# Substitutions in a minibinder against a Streptomyces I36 family protein

The binder covers a short strand, and the loops around it, on a peptidase inhibitor family I36 protein from an unclassified Streptomyces. The strand carries methionine, tyrosine, arginine and phenylalanine, while the loops add a proline, another tyrosine and many polar side chains, including two aspartates. All structures and binding effects described here are computed, and none is measured in the laboratory.

Target sequence: MVKRRMISAVLGTAAAAGLTMVASAPAQAVDRNCYDGNFCVYQAREFNTNYPMYRFSGADANWSDQSAIYDNDSSWKNRWSVTVKVYALANYSTVNTCFNPGYQLGSSGSSSQNDNGRSHKWDGTSWC

Starting binder, 64 residues: QEKMKKRRITITAPDGEIRTQVAYARKIDDDTWAVRKLDNDDPNDVFEEVVPNGMKVEVEELPQ

In silico complex, binder last:
Amino acid sequence: MVKRRMISAVLGTAAAAGLTMVASAPAQAVDRNCYDGNFCVYQAREFNTNYPMYRFSGADANWSDQSAIYDNDSSWKNRWSVTVKVYALANYSTVNTCFNPGYQLGSSGSSSQNDNGRSHKWDGTSWC
Amino acid sequence: QEKMKKRRITITAPDGEIRTQVAYARKIDDDTWAVRKLDNDDPNDVFEEVVPNGMKVEVEELPQ
């Protein structure tokens, strides 16, 4: 008379909660070195903070006063919501490297990218 | 918190390399300065310069 061994109580409850899965994923461990809304430029490879680094909140047309990275940038983090480009010359001339939102690069073997930057600005696109 | 004042910031690397800049600057942490370039009239256009403790940082307040 009874065939009730397989009635899963699991059914309804978990499913309802699943619809509240808020997309909170990008909050991986807070990067105490490069914050949300920054473009960060490091003198050393691999984000090595034993050497100077800069946290930019906007474009910079001339890194000449950031002498630790002027023609001396070796790693980068883009924590902006849009693409950032690094340029070989002041005033956003000659693209070295493009970083999609959330992208980072710990080293480059390219002489056009490594130790070759003099300006940066964000770009209105999300695509390099 | 210090005000953004015109300062000379001299950084000496462990290998003896010396870098000097003049900017509007304010210390915001043990290893961090908020910096605005002299030729930048936007008081909100500030970047942060992080200088690790192994480097020597000398800061001189300049006439404004």
């Amino acid at each position: 008379m009874v065939k009730r061994r397989m009635i899963s109580a699991v059914l309804g409850t978990a499913a309802a909660a699943g619809l509240t899965m808020v997309a909170s994923a990008p909050a991986q461990a807070v990067d105490r070195n490069c914050y949300d809304g920054n473009f960060c430029v490091y003198q050393a490879r691999e984000f090595n903070t034993n050497y100077p680094m800069y946290r930019f909140s906007g474009a910079d047309a001339n890194w000449s006063d950031q002498s630790a990275i002027y023609d001396n940038d070796s790693s980068w983090k883009n924590r902006w919501s849009v693409t950032v480009k690094v340029y070989a010359l002041a005033n956003y001339s000659t693209v070295n490297t493009c970083f999609n939102p959330g992208y980072q690069l710990g080293s480059s073997g390219s002489s056009s990218q490594n130790d070759n930057g003099r300006s940066h600005k964000w770009d209105g696109t999300s695509w390099c | 918190q210090e005000k953004m004042k015109k300062r000379r910031i001299t950084i000496t690397a462990p290998d003896g390399e010396i870098r000097t800049q003049v900017a509007y600057a304010r210390k915001i942490d043990d290893d961090t300065w908020a910096v605005r370039k002299l030729d930048n009239d936007d008081p909100n256009d500030v970047f942060e310069e992080v200088v690790p403790n192994g480097m020597k940082v000398e800061v001189e307040e300049l006439p404004q």

At the start, the binder's fourth strand pairs with the target strand through backbone hydrogen bonds, joining binder E48 to target R55 and binder V50 to target M53. Each candidate is compared with the parent sequence, meaning the best design so far. Residues belong to the binder unless marked as the target's.

## Candidate 1: K37Y and V50L

With K37Y and V50L, the binder is predicted to bind much more weakly. In the parent sequence, loop residue K37 forms a salt bridge with target D60 and a hydrogen bond to the target N62 backbone, while V50 rests against target M53. Tyrosine removes the charge and leucine adds bulk. Either could matter, but the candidate has no reliable modelled position in which to check.

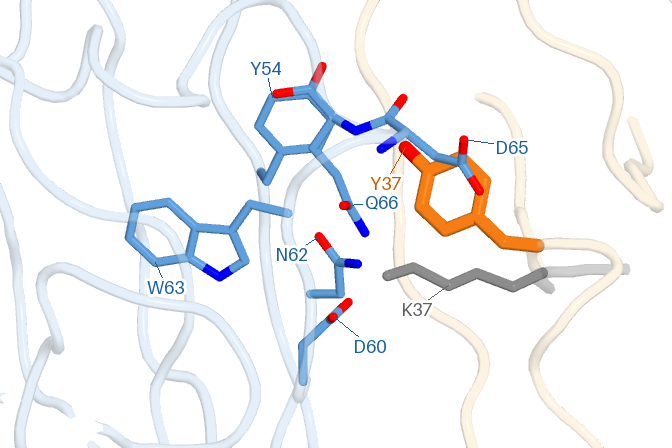
K37Y laid onto the parent's pose, with the old side chain gray, the new one orange and target residues, including D60 and N62, blue. These views use one predicted model apiece and draw its polar contacts as dashes; some don't hold up in repeat predictions, and the text doesn't count them.

## Candidate 2: F47Q and P52L

F47Q with P52L is also predicted to bind much more weakly. F47 lies against target Y54, F56 and Q66, and binder P52 against the target's T49–P52 loop. Glutamine instead makes backbone hydrogen bonds to target S57, and leucine finds no lasting contact. The binder shifts, bringing I11, A13 and P14 onto that loop but breaking the bonds between E48 and target R55, apparently a poor exchange here.

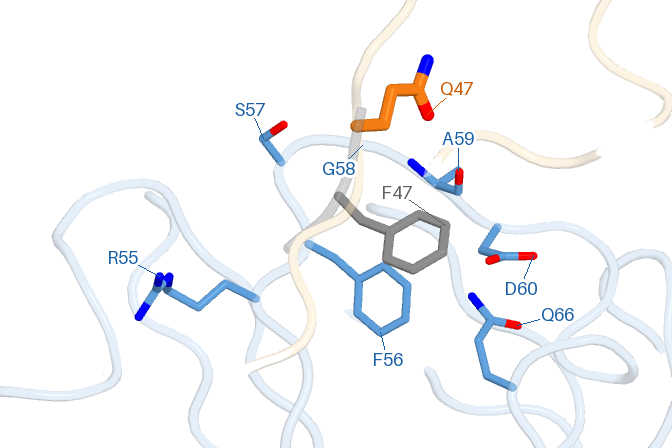
F47Q with target F56, S57 and Q66.

## Candidate 3: K37H and F47Q

Pairing K37H with F47Q gives much weaker predicted binding. Histidine is shorter than lysine and mostly neutral, so it is probably a poor partner for target D60, and glutamine removes an aromatic ring from beside target Y54 and F56. The resulting complex is too uncertain to assign new contacts.

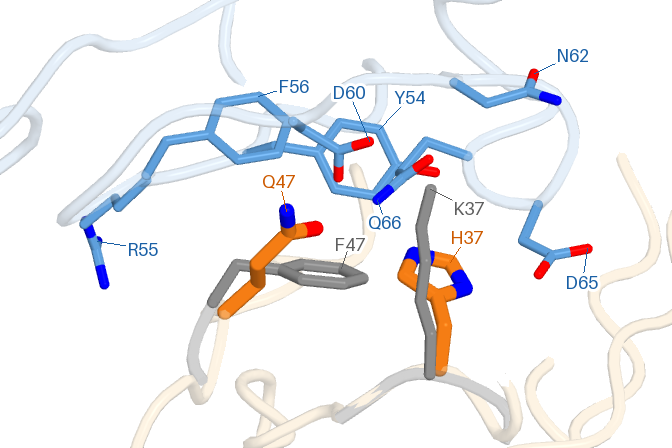
K37H and F47Q laid onto the parent's pose, near target Y54, F56 and D60.

## Candidate 4: I18V and T20V

The candidate carrying I18V and T20V is predicted to bind more tightly. Neither second-strand position holds a steady contact with the target before or after, so contacts do not explain the gain. Valine suits strands and might stabilize the binder's own fold. Both substitutions enter the parent sequence.

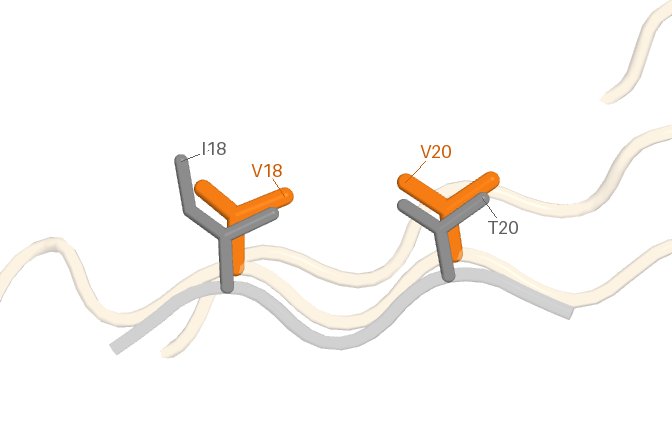
I18V and T20V, with no target residue close enough to draw.

## Candidate 5: R19Q and F47W

R19Q and F47W together weaken predicted binding greatly. In the second strand, R19 hydrogen-bonds to target Y54 and S67 and lies along target A68. Glutamine may fall short of these partners, and tryptophan may be too large for the site F47 occupies. Without a trustworthy pose, both explanations remain tentative.

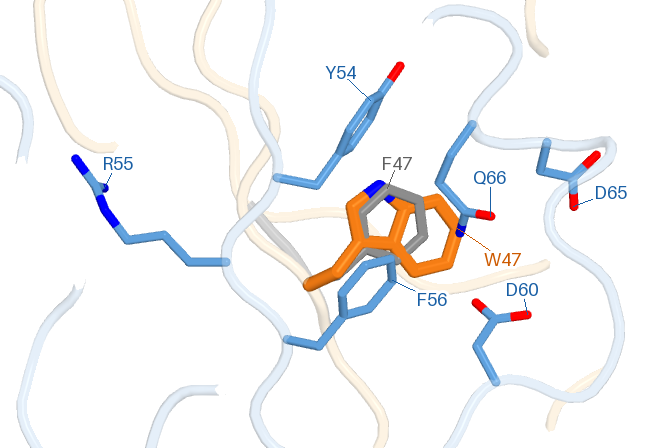
F47W with target Y54, F56 and Q66.

## Candidate 6: Q21Y and F47M

With Q21Y and F47M, the design is predicted to bind much more weakly. Tyrosine turns a glancing contact with target D65 into fuller packing, while methionine keeps target F56 and Q66 but loses target Y54. These modest changes do not readily explain so large a drop, and neither substitution can be singled out.

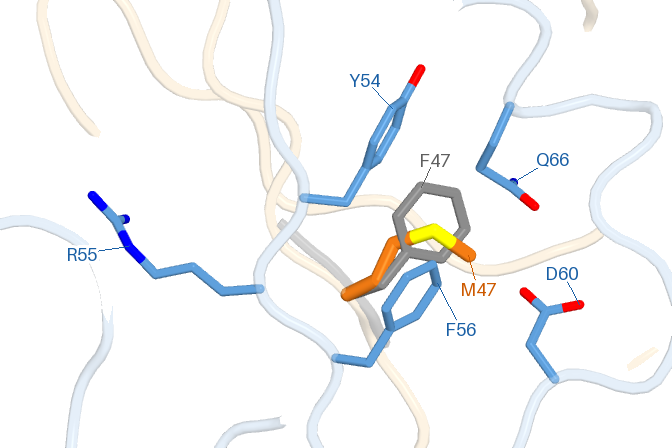
F47M beside target Y54, F56 and Q66.

## Candidate 7: K37T and M55D

Much weaker binding is predicted for K37T with M55D. Threonine cannot replace lysine's salt bridge to target D60, and aspartate puts a charge where loop residue M55 makes a nonpolar contact with target P52. Both are plausible costs, although the binder cannot be placed with confidence.

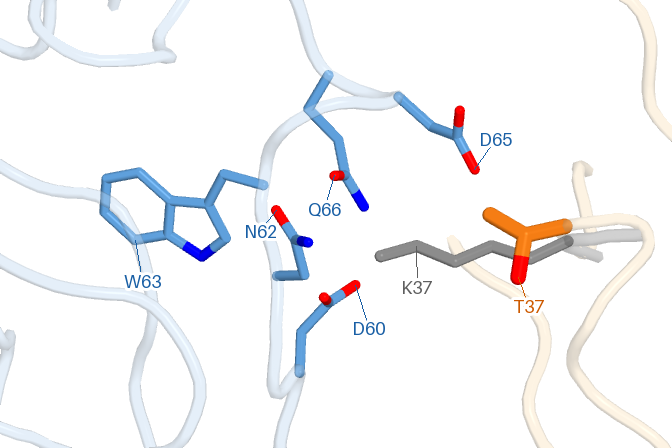
K37T laid onto the parent's pose, near target D60, N62 and D65.

## Candidate 8: E49W and V50L

The E49W and V50L candidate is predicted to bind much more weakly. Both positions lie in the paired strand, where E49 hydrogen-bonds to target Y54 and V50 to the backbone of target M53. No dependable pose emerges. Larger side chains may disturb the pairing, since backbone hydrogen bonds need the strands to approach closely.

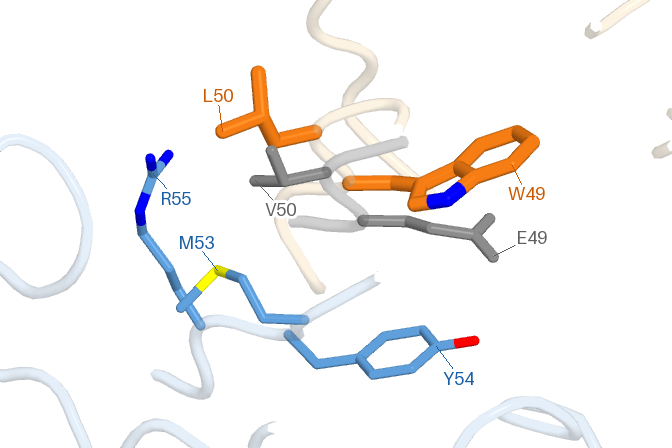
E49W and V50L laid onto the parent's pose, along target M53, Y54 and R55.

## Candidate 9: P52H and M55L

Predicted binding falls sharply with P52H and M55L. In the parent sequence, binder P52 sits against target N50, Y51 and P52, and M55 also meets that target proline. A polar ring and a branched side chain may fit this surface less well, but the new arrangement is unresolved.

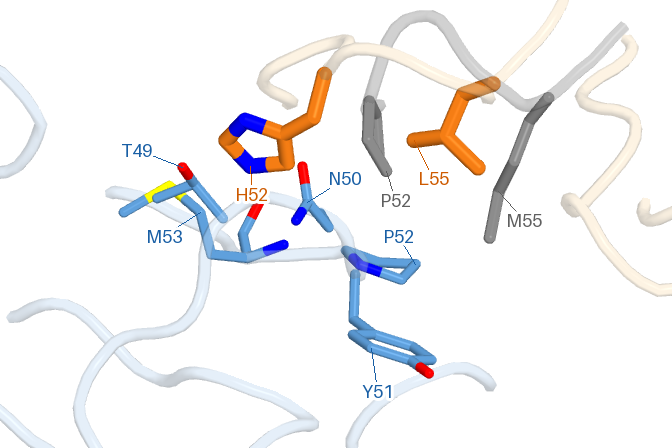
P52H and M55L with target N50, Y51 and P52.

## Candidate 10: R19L and E48M

R19L with E48M is predicted to bind much more weakly. Leucine cannot supply arginine's hydrogen bonds to target Y54 and S67, and methionine cannot supply glutamate's salt bridge to target R55. Losing these polar partnerships may be responsible, though there is no reliable complex to inspect.

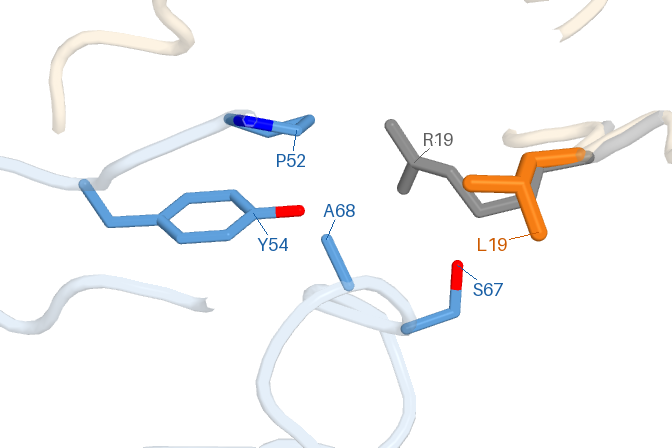
R19L laid onto the parent's pose, near target Y54, S67 and A68.

## Candidate 11: R19F and P52L

With R19F and P52L, the binder is predicted to bind much more tightly. Phenylalanine trades arginine's hydrogen bonds for packing against target Q43, Y51, P52 and A68, while leucine gives up proline's contacts and only grazes target T49. The binder shifts: I11, A13 and P14 meet target P52, Y51 and N50, respectively, and F47 leaves its site.

Candidate 2 shares P52L and gains those same three contacts, yet fares badly. This suggests that the ring at position 19 makes the shift worthwhile, although the two candidates also differ elsewhere. Both substitutions join the parent sequence.

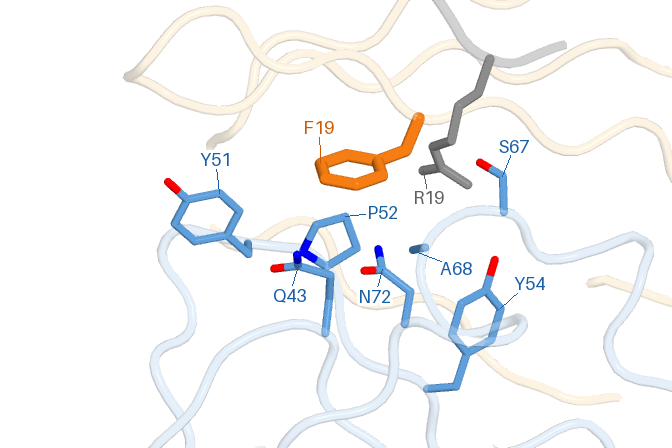
R19F among target Q43, Y51, P52 and A68.

## Candidate 12: V35I and E48K

V35I with E48K is predicted to bind more weakly. In the shifted parent, E48 sits near the like-charged target D60, and lysine replaces that repulsion with salt bridges to target D60 and D65 and a hydrogen bond to target Q66. In the third strand, isoleucine loses valine's faint contact with target Y54. The contacts look favorable overall and do not explain the decline.

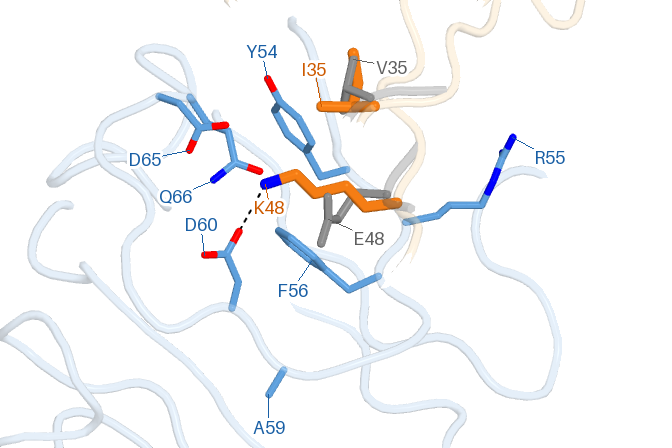
V35I and E48K with target Y54, D60, D65 and Q66.

## Candidate 13: E48K and L52F

Weaker binding is again predicted when E48K accompanies L52F. Lysine makes the same salt bridges to target D60 and D65, and phenylalanine, like leucine, merely brushes target T49. The shared E48K is the natural suspect, though it never appears alone. Added salt bridges evidently do not guarantee a better prediction.

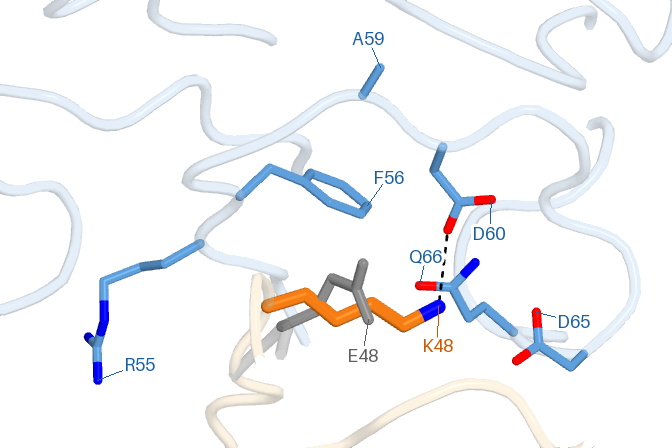
E48K beside target F56, D60, D65 and Q66.

## Candidate 14: D15E and V51I

D15E and V51I yield a design predicted to bind much more weakly. Loop residue D15 hydrogen-bonds to target Y51 and lies against it, whereas glutamate hardly reaches it and E17 takes over the bond. V51, which in this parent pairs with the target M53 backbone and contacts target R55, loses steady contact as isoleucine. Each substitution adds just one carbon, suggesting a close fit at one or both sites.

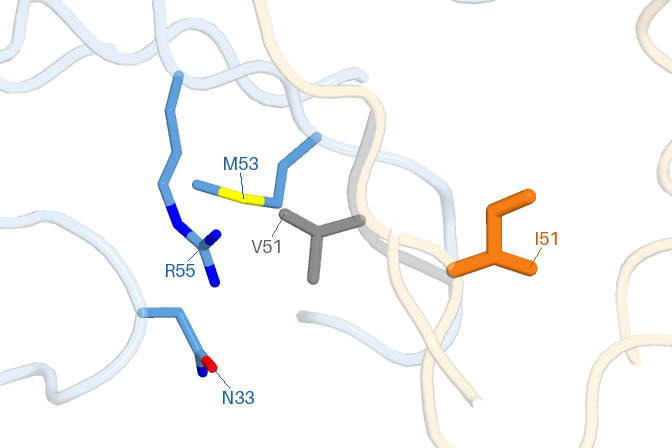
V51I with target N33, M53 and R55.

## Candidate 15: F19H and E49Y

Combining F19H with E49Y makes predicted binding much weaker. Histidine gains a hydrogen bond to target Q43 but loses contact with target Y51, and I11 leaves target P52. In this parent, E49 holds target R55 by a backbone hydrogen bond and a salt bridge; tyrosine instead leans on target P52 and Y54. The more polar ring at 19, the bulk at 49, or both may be at fault.

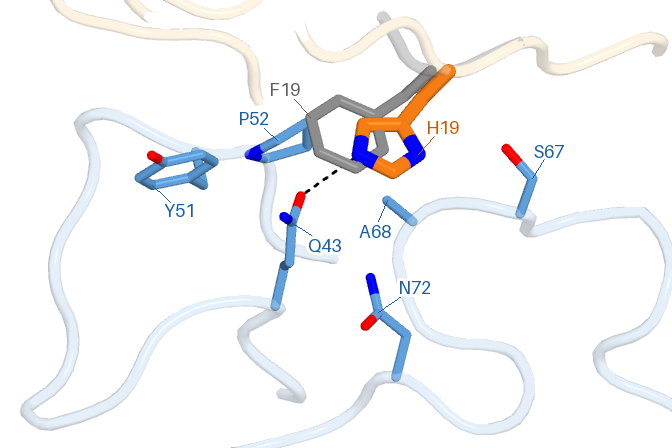
F19H among target Q43, Y51, P52 and A68.

## Candidate 16: V22K and E49L

The V22K and E49L candidate is predicted to bind more tightly. Where V22 only skims target D65, K22 forms a backbone-to-backbone hydrogen bond with it, a contact that does not use lysine's charge. Leucine gives up glutamate's bonds to target R55 and settles against target Y54. F47 returns to its site, and E48 and V50 again pair with target R55 and M53. Better seating of both binder strands may explain the gain, and both substitutions pass into the parent sequence.

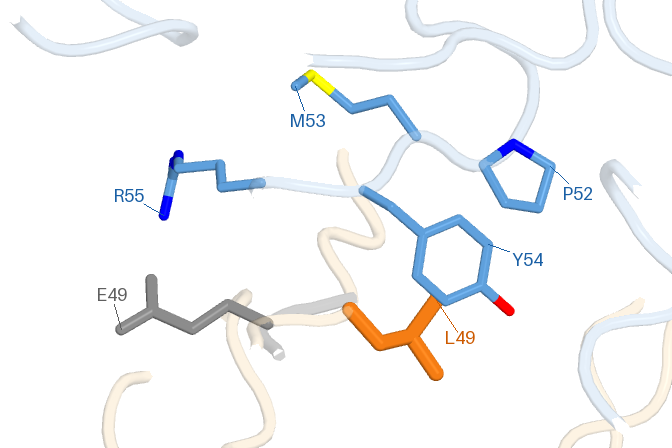
E49L beside target Y54 and R55.

## Candidate 17: D15L and F47S

D15L with F47S leaves predicted binding essentially unchanged. Leucine loses the hydrogen bond to target Y51, but E17 picks it up. Serine keeps contact with target F56 while losing target Y54 and Q66, and Q21 now packs against that tyrosine. Such compensation may explain why neither D15 nor F47 is indispensable in this background. The parent sequence stays as it is.

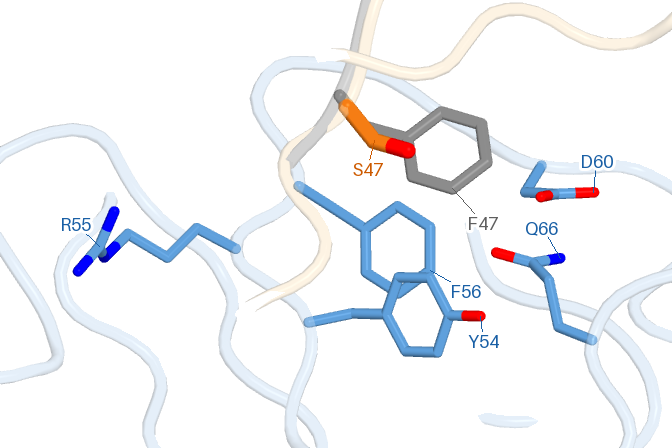
F47S with target Y54, F56 and Q66.

## Candidate 18: F19R and Q21V

With F19R and Q21V, the binder is predicted to bind more weakly. Arginine keeps target A68 and bonds to the target S67 backbone, but abandons target Q43, Y51 and P52. Valine cannot make glutamine's hydrogen bonds to target Y54 and D65. V20 and K22 also lose backbone bonds to target S67 and D65, suggesting that the second strand loosens.

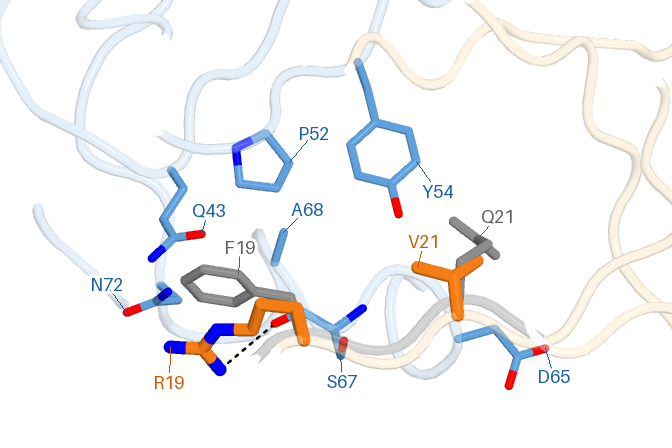
F19R and Q21V with target Y54, D65, S67 and A68.

## Candidate 19: N53S and M55K

Weaker binding is predicted for N53S with M55K. N53 hydrogen-bonds to target T49 and N50, whereas the shorter serine scarcely meets target N50. M55 covers target N50, Y51 and P52, but lysine holds no stable contact. The binder probably loses some grip on this loop, and neither substitution is kept.

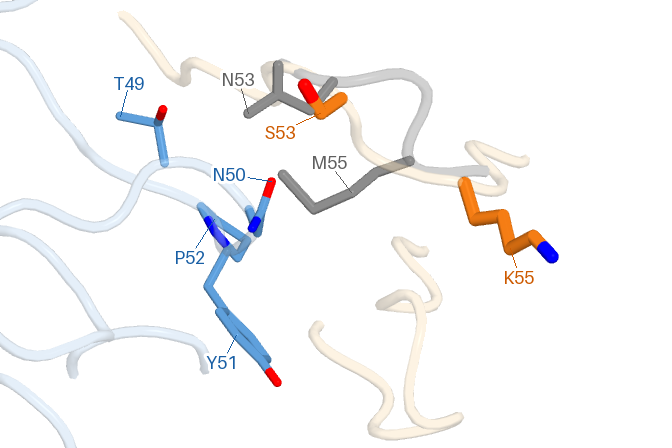
N53S and M55K with target T49, N50, Y51 and P52.

## What the predictions favor at this target

The best design is candidate 16, which carries I18V, R19F, T20V, V22K, E49L and P52L and is predicted to bind much more tightly than the start.

Final sequence: QEKMKKRRITITAPDGEVFVQKAYARKIDDDTWAVRKLDNDDPNDVFELVVLNGMKVEVEELPQ

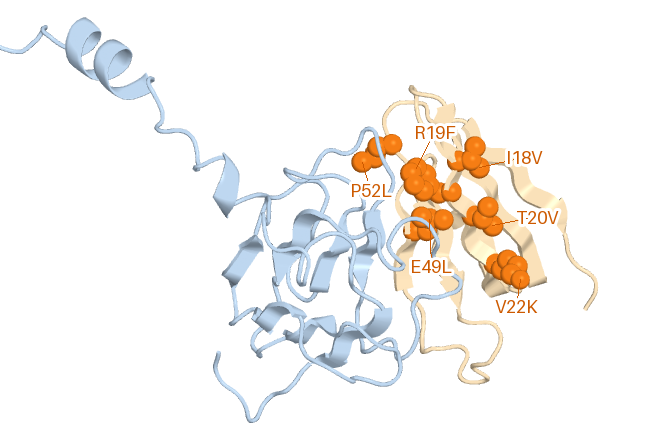
The final complex, with the target pale blue, the binder pale orange and side chains that differ from the start as orange spheres.

The predictions favor backbone pairing along two binder strands: E48 and V50 with target R55 and M53, and V20 and K22 with target S67 and D65. Around this frame, they favor phenylalanine at 19 against target Q43, Y51, P52 and A68, leucine at 49 against target Y54, and methionine at 55 over target N50–P52.

The preferred polar side chains have specific partners: lysine at 37 for target D60, glutamate at 48 for target R55, glutamine at 21 for target Y54 and D65, and asparagine at 53 for target T49 and N50. Positions 15 and 47 appear more tolerant in the final background.

The predictions argue against polar replacements for F19, removing the charge at 37, reversing it at 48, aromatic bulk at 49, larger side chains at 50 or 51, and charge at 55. Because every substitution comes paired with another and the pose can shift, each preference is an inference that depends on the surrounding sequence.